# Side-chain changes in a minibinder against ribosomal protein bS6

The site on bS6, a protein of the bacterial small ribosomal subunit, poses a problem of mixed chemistry. Its strands present leucines and aromatic rings among charged and polar side chains, so a binder has to cover nonpolar surface without leaving polar groups short of partners.

Target sequence: MSRKYEGLIVLNTKSIEGSVEDLVTAVSKEIEAEGAKLDEVQQLGRKKFAYNSRHLESGHYVNYFFKAEPAAIDRIQAKLKLNGNVHLQHFQRVA

The binder has 66 residues and meets the site with two helices and the loop between them.

Starting design: SRNYSAEELREIRELREDIEIVRENERDLLRELERTGATQSTADFITEESDEMIANIEAELQEVLQ

A model of the two together, with the target as the first chain:
Amino acid sequence: MSRKYEGLIVLNTKSIEGSVEDLVTAVSKEIEAEGAKLDEVQQLGRKKFAYNSRHLESGHYVNYFFKAEPAAIDRIQAKLKLNGNVHLQHFQRVA
Amino acid sequence: SRNYSAEELREIRELREDIEIVRENERDLLRELERTGATQSTADFITEESDEMIANIEAELQEVLQ
């Protein structure tokens, strides 16, 4: 049974060769590859997201809204852990 | 108490400014999450991440102040 989900993704955009939009789209495709149907993608902007040795990194916060079978969430998370540009991911069932 | 070098005073100022940046970013993100109808779980995640960043910055600040 398909459920509605929210996924907050923090993208590390340091030293990328493509655009931020390319990364946002790549994550969209990784989510869809596991059978999800995207409803909306909301870009929340560039913010400081990590602190290390007196250095704040900047990243891009994106919120993905989609429908998927609950079992797909684990597969999406595993796939995104392999994506070197995904710094943080947080998924929550909405309904 | 101790005297801080010019470099240490600069580091103290920068670390305090970084804390303010993290707080401002958190406020902005929470405002956007509320406007867009995000779940409370997502808002809590942002708060927890911001708190962790601030704790790390404060730990470094205490090392300079000591």

All structures here are computed models of binder with target, and all binding outcomes are predictions drawn from them, not measurements. Each mutant is made from the running best and compared with it.

## E60D

E60D reads as a probable gain in predicted affinity. In helix 2, aspartate keeps glutamate's hydrogen bond and packing with target Y51 and its salt bridge to target R54. It trades a hydrogen bond to the R54 backbone for packing against that residue. Binder E63 gains a salt bridge to R54, while binder L15 stops packing there. The shorter acid may hold the arginine in a more favorable position. This mutant becomes the running best.

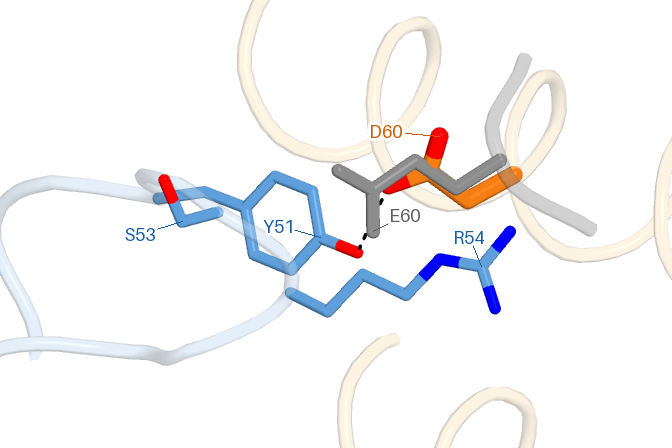
E60D is shown with target Y51, S53 and R54, with the old side chain gray, the new one orange and target residues blue. Throughout, dashed lines are the polar contacts of just the one model drawn; the discussion ignores those that don't recur across predictions.

## L29V

L29V is predicted to make a looser binder than the running best. Leucine in helix 1 lies against target L44, K47 and Y61, whereas valine reaches only K47. Both are nonpolar, so the loss probably reflects valine's shorter reach. L29 stays.

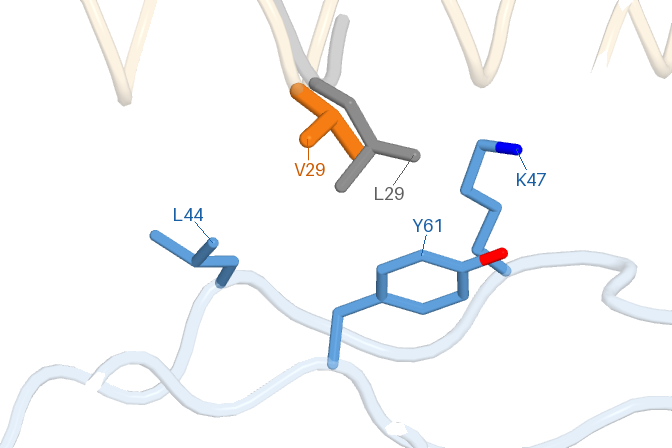
L29V is shown with target L44, K47 and Y61.

## S41M

S41M is of interest because it sharply impairs modelled binding. Serine, early in helix 2, hydrogen-bonds to target H90 and Q92. Methionine still rests on Q92 but makes neither bond. Binder T39 and T42 also lose packing on target Q92 and E6, respectively, and new contact between binder L33 and target L44 does not compensate. A small hydroxyl appears to suit this polar patch, and S41 is retained.

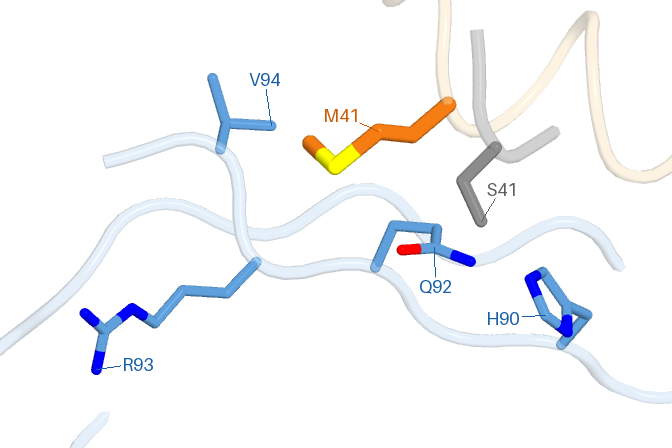
S41M is shown with target H90, Q92, R93 and V94.

## L29Q+A38N

The prediction for L29Q+A38N is a large loss in affinity. The mutant cannot be placed reliably on the target, so its contacts are unknown. Glutamine puts a polar amide where leucine covers target L44, K47 and Y61, while asparagine enlarges a loop residue that only grazes target E6, N63 and F65. Either substitution could be responsible, and neither is kept.

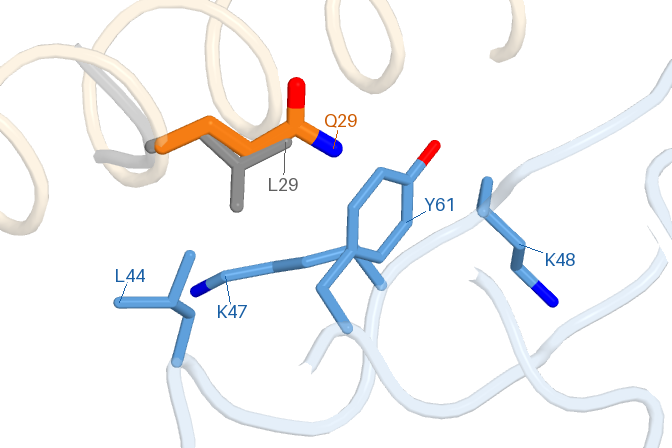
L29Q is laid onto the earlier design's pose beside target L44, K47, K48 and Y61.

## F45P

F45P is expected to give a far looser binder than the running best. The phenylalanine ring in helix 2 covers target L8, L88 and H90, and the mutant has no dependable binding geometry. Proline removes that ring and lacks the backbone NH needed for helical hydrogen bonding, so both lost packing and a distorted helix are plausible causes. F45 stays.

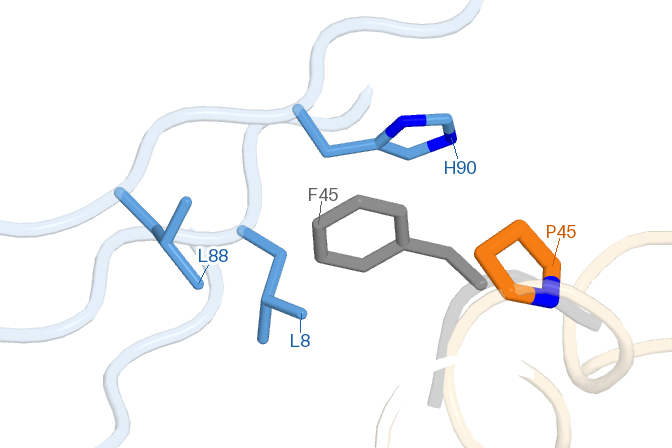
F45P is laid onto the earlier design's pose beside target L8, L88 and H90.

## L15S+N56I

L15S+N56I merits attention because it weakens predicted binding. Position 15 in helix 1 remains peripheral, brushing target Y51 as leucine and target R54 as serine. In helix 2, isoleucine lies against Y51 as asparagine does. The clearer changes are indirect: binder E11 loses its salt bridge to R54, and binder D60 loses its hydrogen bond and packing with Y51. That disturbance may explain the result, but cannot be assigned to one substitution. The pair is dropped.

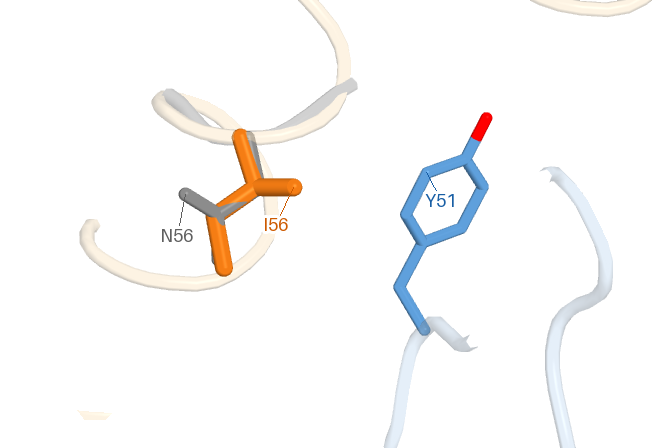
N56I is shown with target Y51.

## F45M+I57Y

F45M+I57Y reads as a large loss in computed affinity. Within helix 2, a flexible chain replaces the ring over target L8, L88 and H90, and a bulky phenol replaces the isoleucine against target Y51. The mutant's placement is too uncertain to show whether poorer coverage, crowding or both are at work. The running best is unchanged.

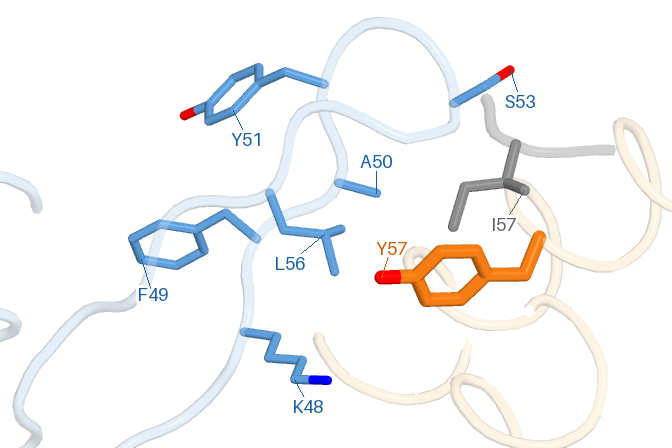
I57Y is shown with target K48, F49, A50, Y51, S53 and L56.

## T42L

Relative to the running best, T42L is predicted to bind much more loosely. Threonine in helix 2 sits against target E6 and L8 and hydrogen-bonds to E6. Leucine preserves the packing but cannot make that bond, and binder S41 loses its bond to target H90. Binder E32 gains contact with target L44. Covering a carboxylate while removing its polar partner is a likely cost, and T42 is retained.

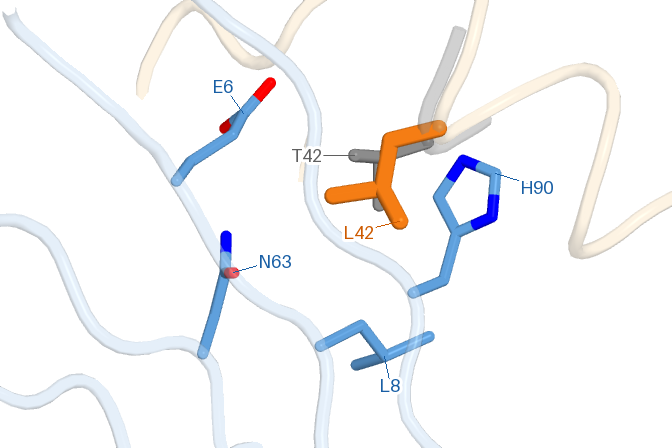
T42L is shown with target E6, L8, N63 and H90.

## D60Y

D60Y is worth a look because it greatly impairs predicted binding. Tyrosine still leans on target R54, but gives up aspartate's salt bridge there and its hydrogen bond and packing with target Y51. Binder N56 also leaves Y51, and binder E63 loses its salt bridge, although binder E11 gains packing on R54. Together with E60D, this suggests that a compact acid fits the position. D60 stays.

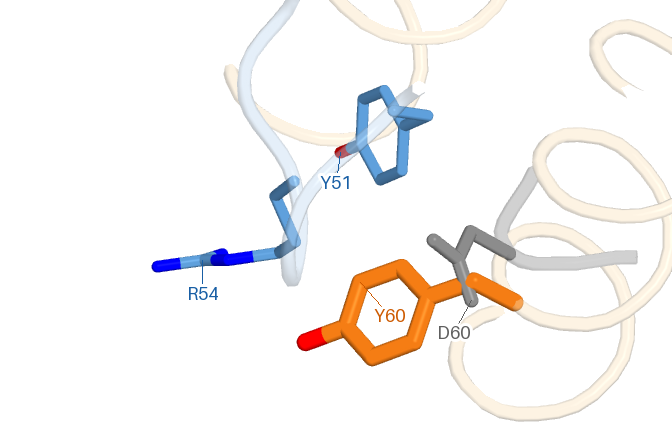
D60Y is shown with target Y51 and R54.

## E26K+E58K

The computed outcome for E26K+E58K is a loss in affinity. Neither position, in helix 1 and helix 2 respectively, makes lasting contact with the target before or after. Elsewhere, binder D18 and I21 gain packing on target A50 but lose it on target L56 and K48, respectively, and the salt bridge from binder E11 to target R54 disappears. Direct contacts do not explain this result, though added positive charge may be unfavorable near a site bearing lysines and arginines. Both glutamates remain.

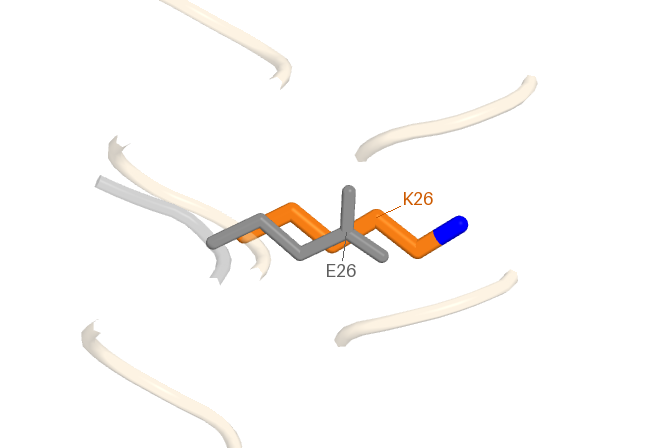
E26K is shown with no target residue near enough to draw.

## D28T+T42H

D28T+T42H is expected to make the binder far looser than the running best. In helix 1, threonine reduces aspartate's salt bridge with target K47 to a glancing contact. Histidine at position 42 lies against target E6, L8 and H90 without threonine's hydrogen bond to E6, and binder T39 also loses a hydrogen bond to E6. Both substitutions remove polar interactions, so their shares cannot be separated. Neither is carried forward.

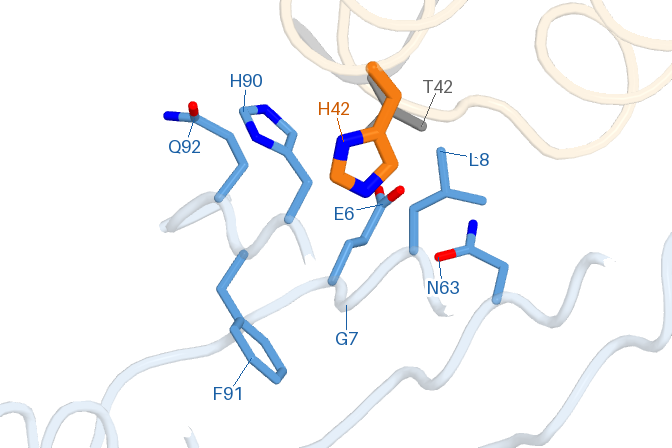
T42H is shown with target E6, L8, N63, H90 and Q92 among its neighbors.

## V22I+N56M

V22I+N56M is of interest because it leaves predicted binding about the same. Isoleucine in helix 1 meets target L56 as valine does, and methionine in helix 2 keeps asparagine's contact with target Y51. These positions seem to tolerate substitutions that preserve packing, although opposing effects could be cancelling. The running best stays as it is.

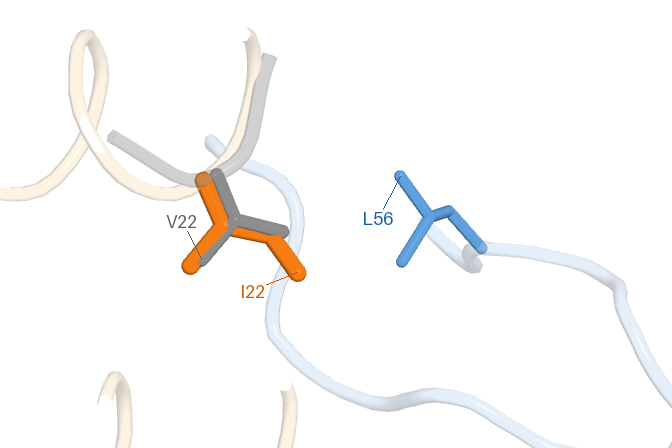
V22I is shown with target L56.

## L29Q+I57W

L29Q+I57W reads as a steep fall in predicted affinity. No trustworthy bound arrangement emerges. Glutamine again replaces the leucine facing target L44, K47 and Y61, while tryptophan adds considerable bulk beside target Y51. The similar result for L29Q+A38N casts suspicion on glutamine, but L29Q is never tested alone, and tryptophan may contribute. The pair is discarded.

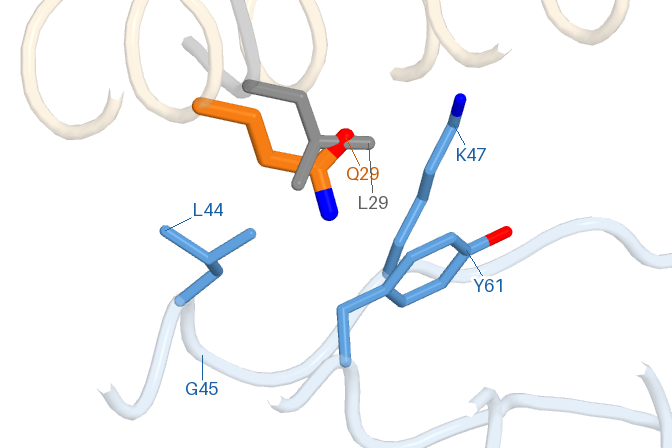
L29Q is shown with target L44, G45, K47 and Y61.

## T39S

T39S gives a looser binder than the running best in the modelled complex. Serine preserves this loop residue's backbone and side-chain hydrogen bonds to target E6, along with contact to target V94, but no longer packs against E6 or target Q92. Binder S41 loses its bond to target H90 and binder T42 its packing on E6, while binder L33 gains contact with target L44. Threonine's methyl group may therefore help to seat the surrounding polar network. T39 stays.

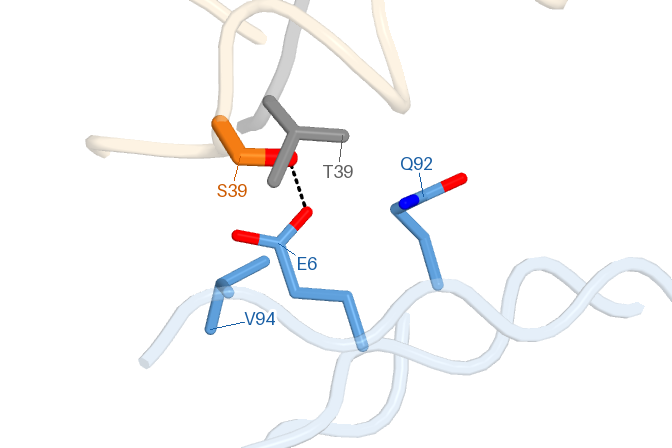
T39S is shown with target E6, Q92 and V94.

## G37F

G37F merits attention because it severely impairs computed binding. Either residue at this loop position only skims target F65, so local contacts offer no explanation. Farther away, binder I46 loses packing on target Y61, and target R54 loses its salt bridge with binder E11 and its packing with binder D60. Glycine may permit a turn that phenylalanine strains, shifting the helices. G37 is retained.

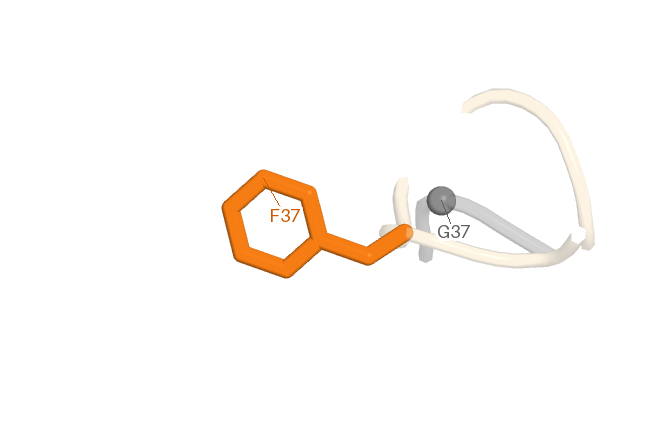
G37F is shown with no target residue close enough to include.

## T42Y

The prediction for T42Y is a large drop in affinity. Tyrosine lies against target E6, L8 and H90 and forms hydrogen bonds to target N63 and the L8 backbone. However, E6 loses its hydrogen bonds from both position 42 and binder T39. Binder T36 shifts its packing from target Q42 to F65, and binder M53 gains contact with target Y51. Leucine, histidine and tyrosine all add bulk at position 42 and forfeit its bond to E6, suggesting that new contacts cannot replace threonine's fit. T42 stays.

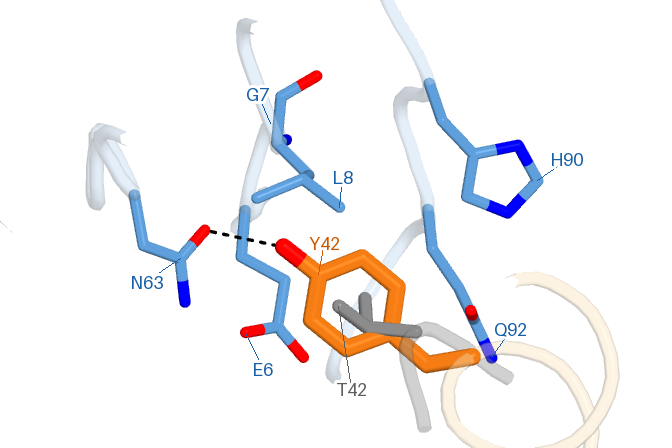
T42Y is shown with target E6, G7, L8, N63, H90 and Q92.

## E32M+E63Y

E32M+E63Y is predicted to make a tighter binder than the running best. In helix 1, glutamate hardly reaches target L44, whereas methionine settles against it. In helix 2, tyrosine gives up glutamate's salt bridge to target R54 and only brushes that residue. Added nonpolar contact at L44 is a plausible source of the gain, but neither substitution is tested alone. Both enter the running best.

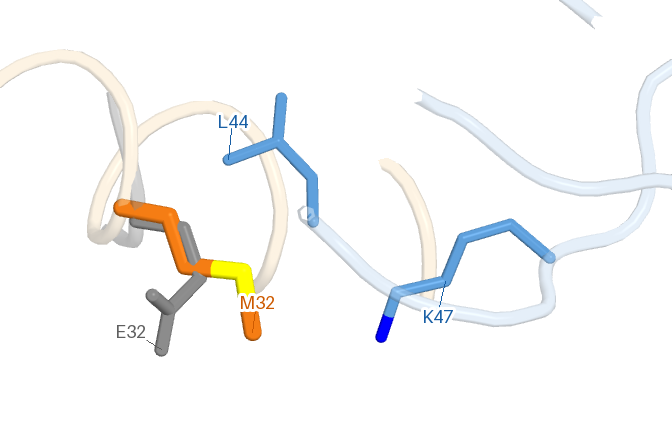
E32M is shown with target L44 and K47.

## E32M+E60D+E63Y and the preferences of the site

The best design overall carries E32M+E60D+E63Y. Its predicted binding is far better than that of the starting design, and its interface is modelled with confidence.

Final design: SRNYSAEELREIRELREDIEIVRENERDLLRMLERTGATQSTADFITEESDEMIANIEADLQYVLQ

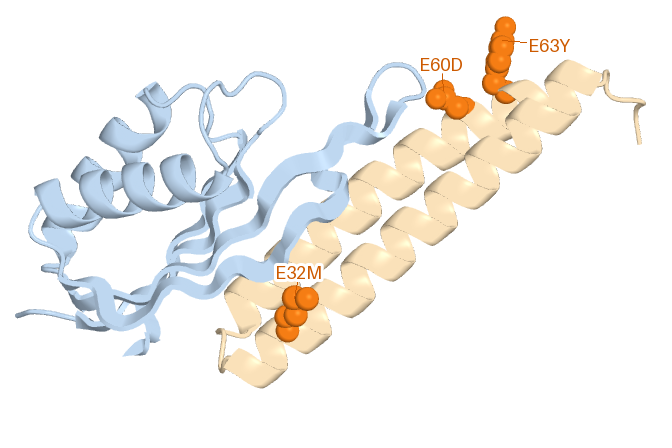
The whole final complex is shown with the target pale blue, the binder pale orange and the side chains of E32M+E60D+E63Y as orange spheres.

The predictions favor nonpolar side chains long enough to cover the target's strands. Binder L29 and M32 meet target L44, binder F45 and I46 meet target L8, and L29 and I46 also reach target Y61. The evidence for reach is most direct at L29, while M32 is supported only in combination with Y63.

Around target E6, H90 and Q92, they favor small hydroxyl-bearing residues: binder T39, S41 and T42, with threonine preferred to serine at 39. Opposite target Y51 and R54, they favor a short acid at binder position 60. Binder E11 and D28 supply further salt bridges to target R54 and K47, respectively, although the one from binder E63 appears dispensable.

The predictions disfavor bulk at binder positions 41 and 42, tyrosine at 60, proline at 45 and phenylalanine in place of the loop glycine at 37. Paired substitutions also suggest caution with glutamine at 29, large aromatics at 57 and acid-to-lysine changes, even outside the interface.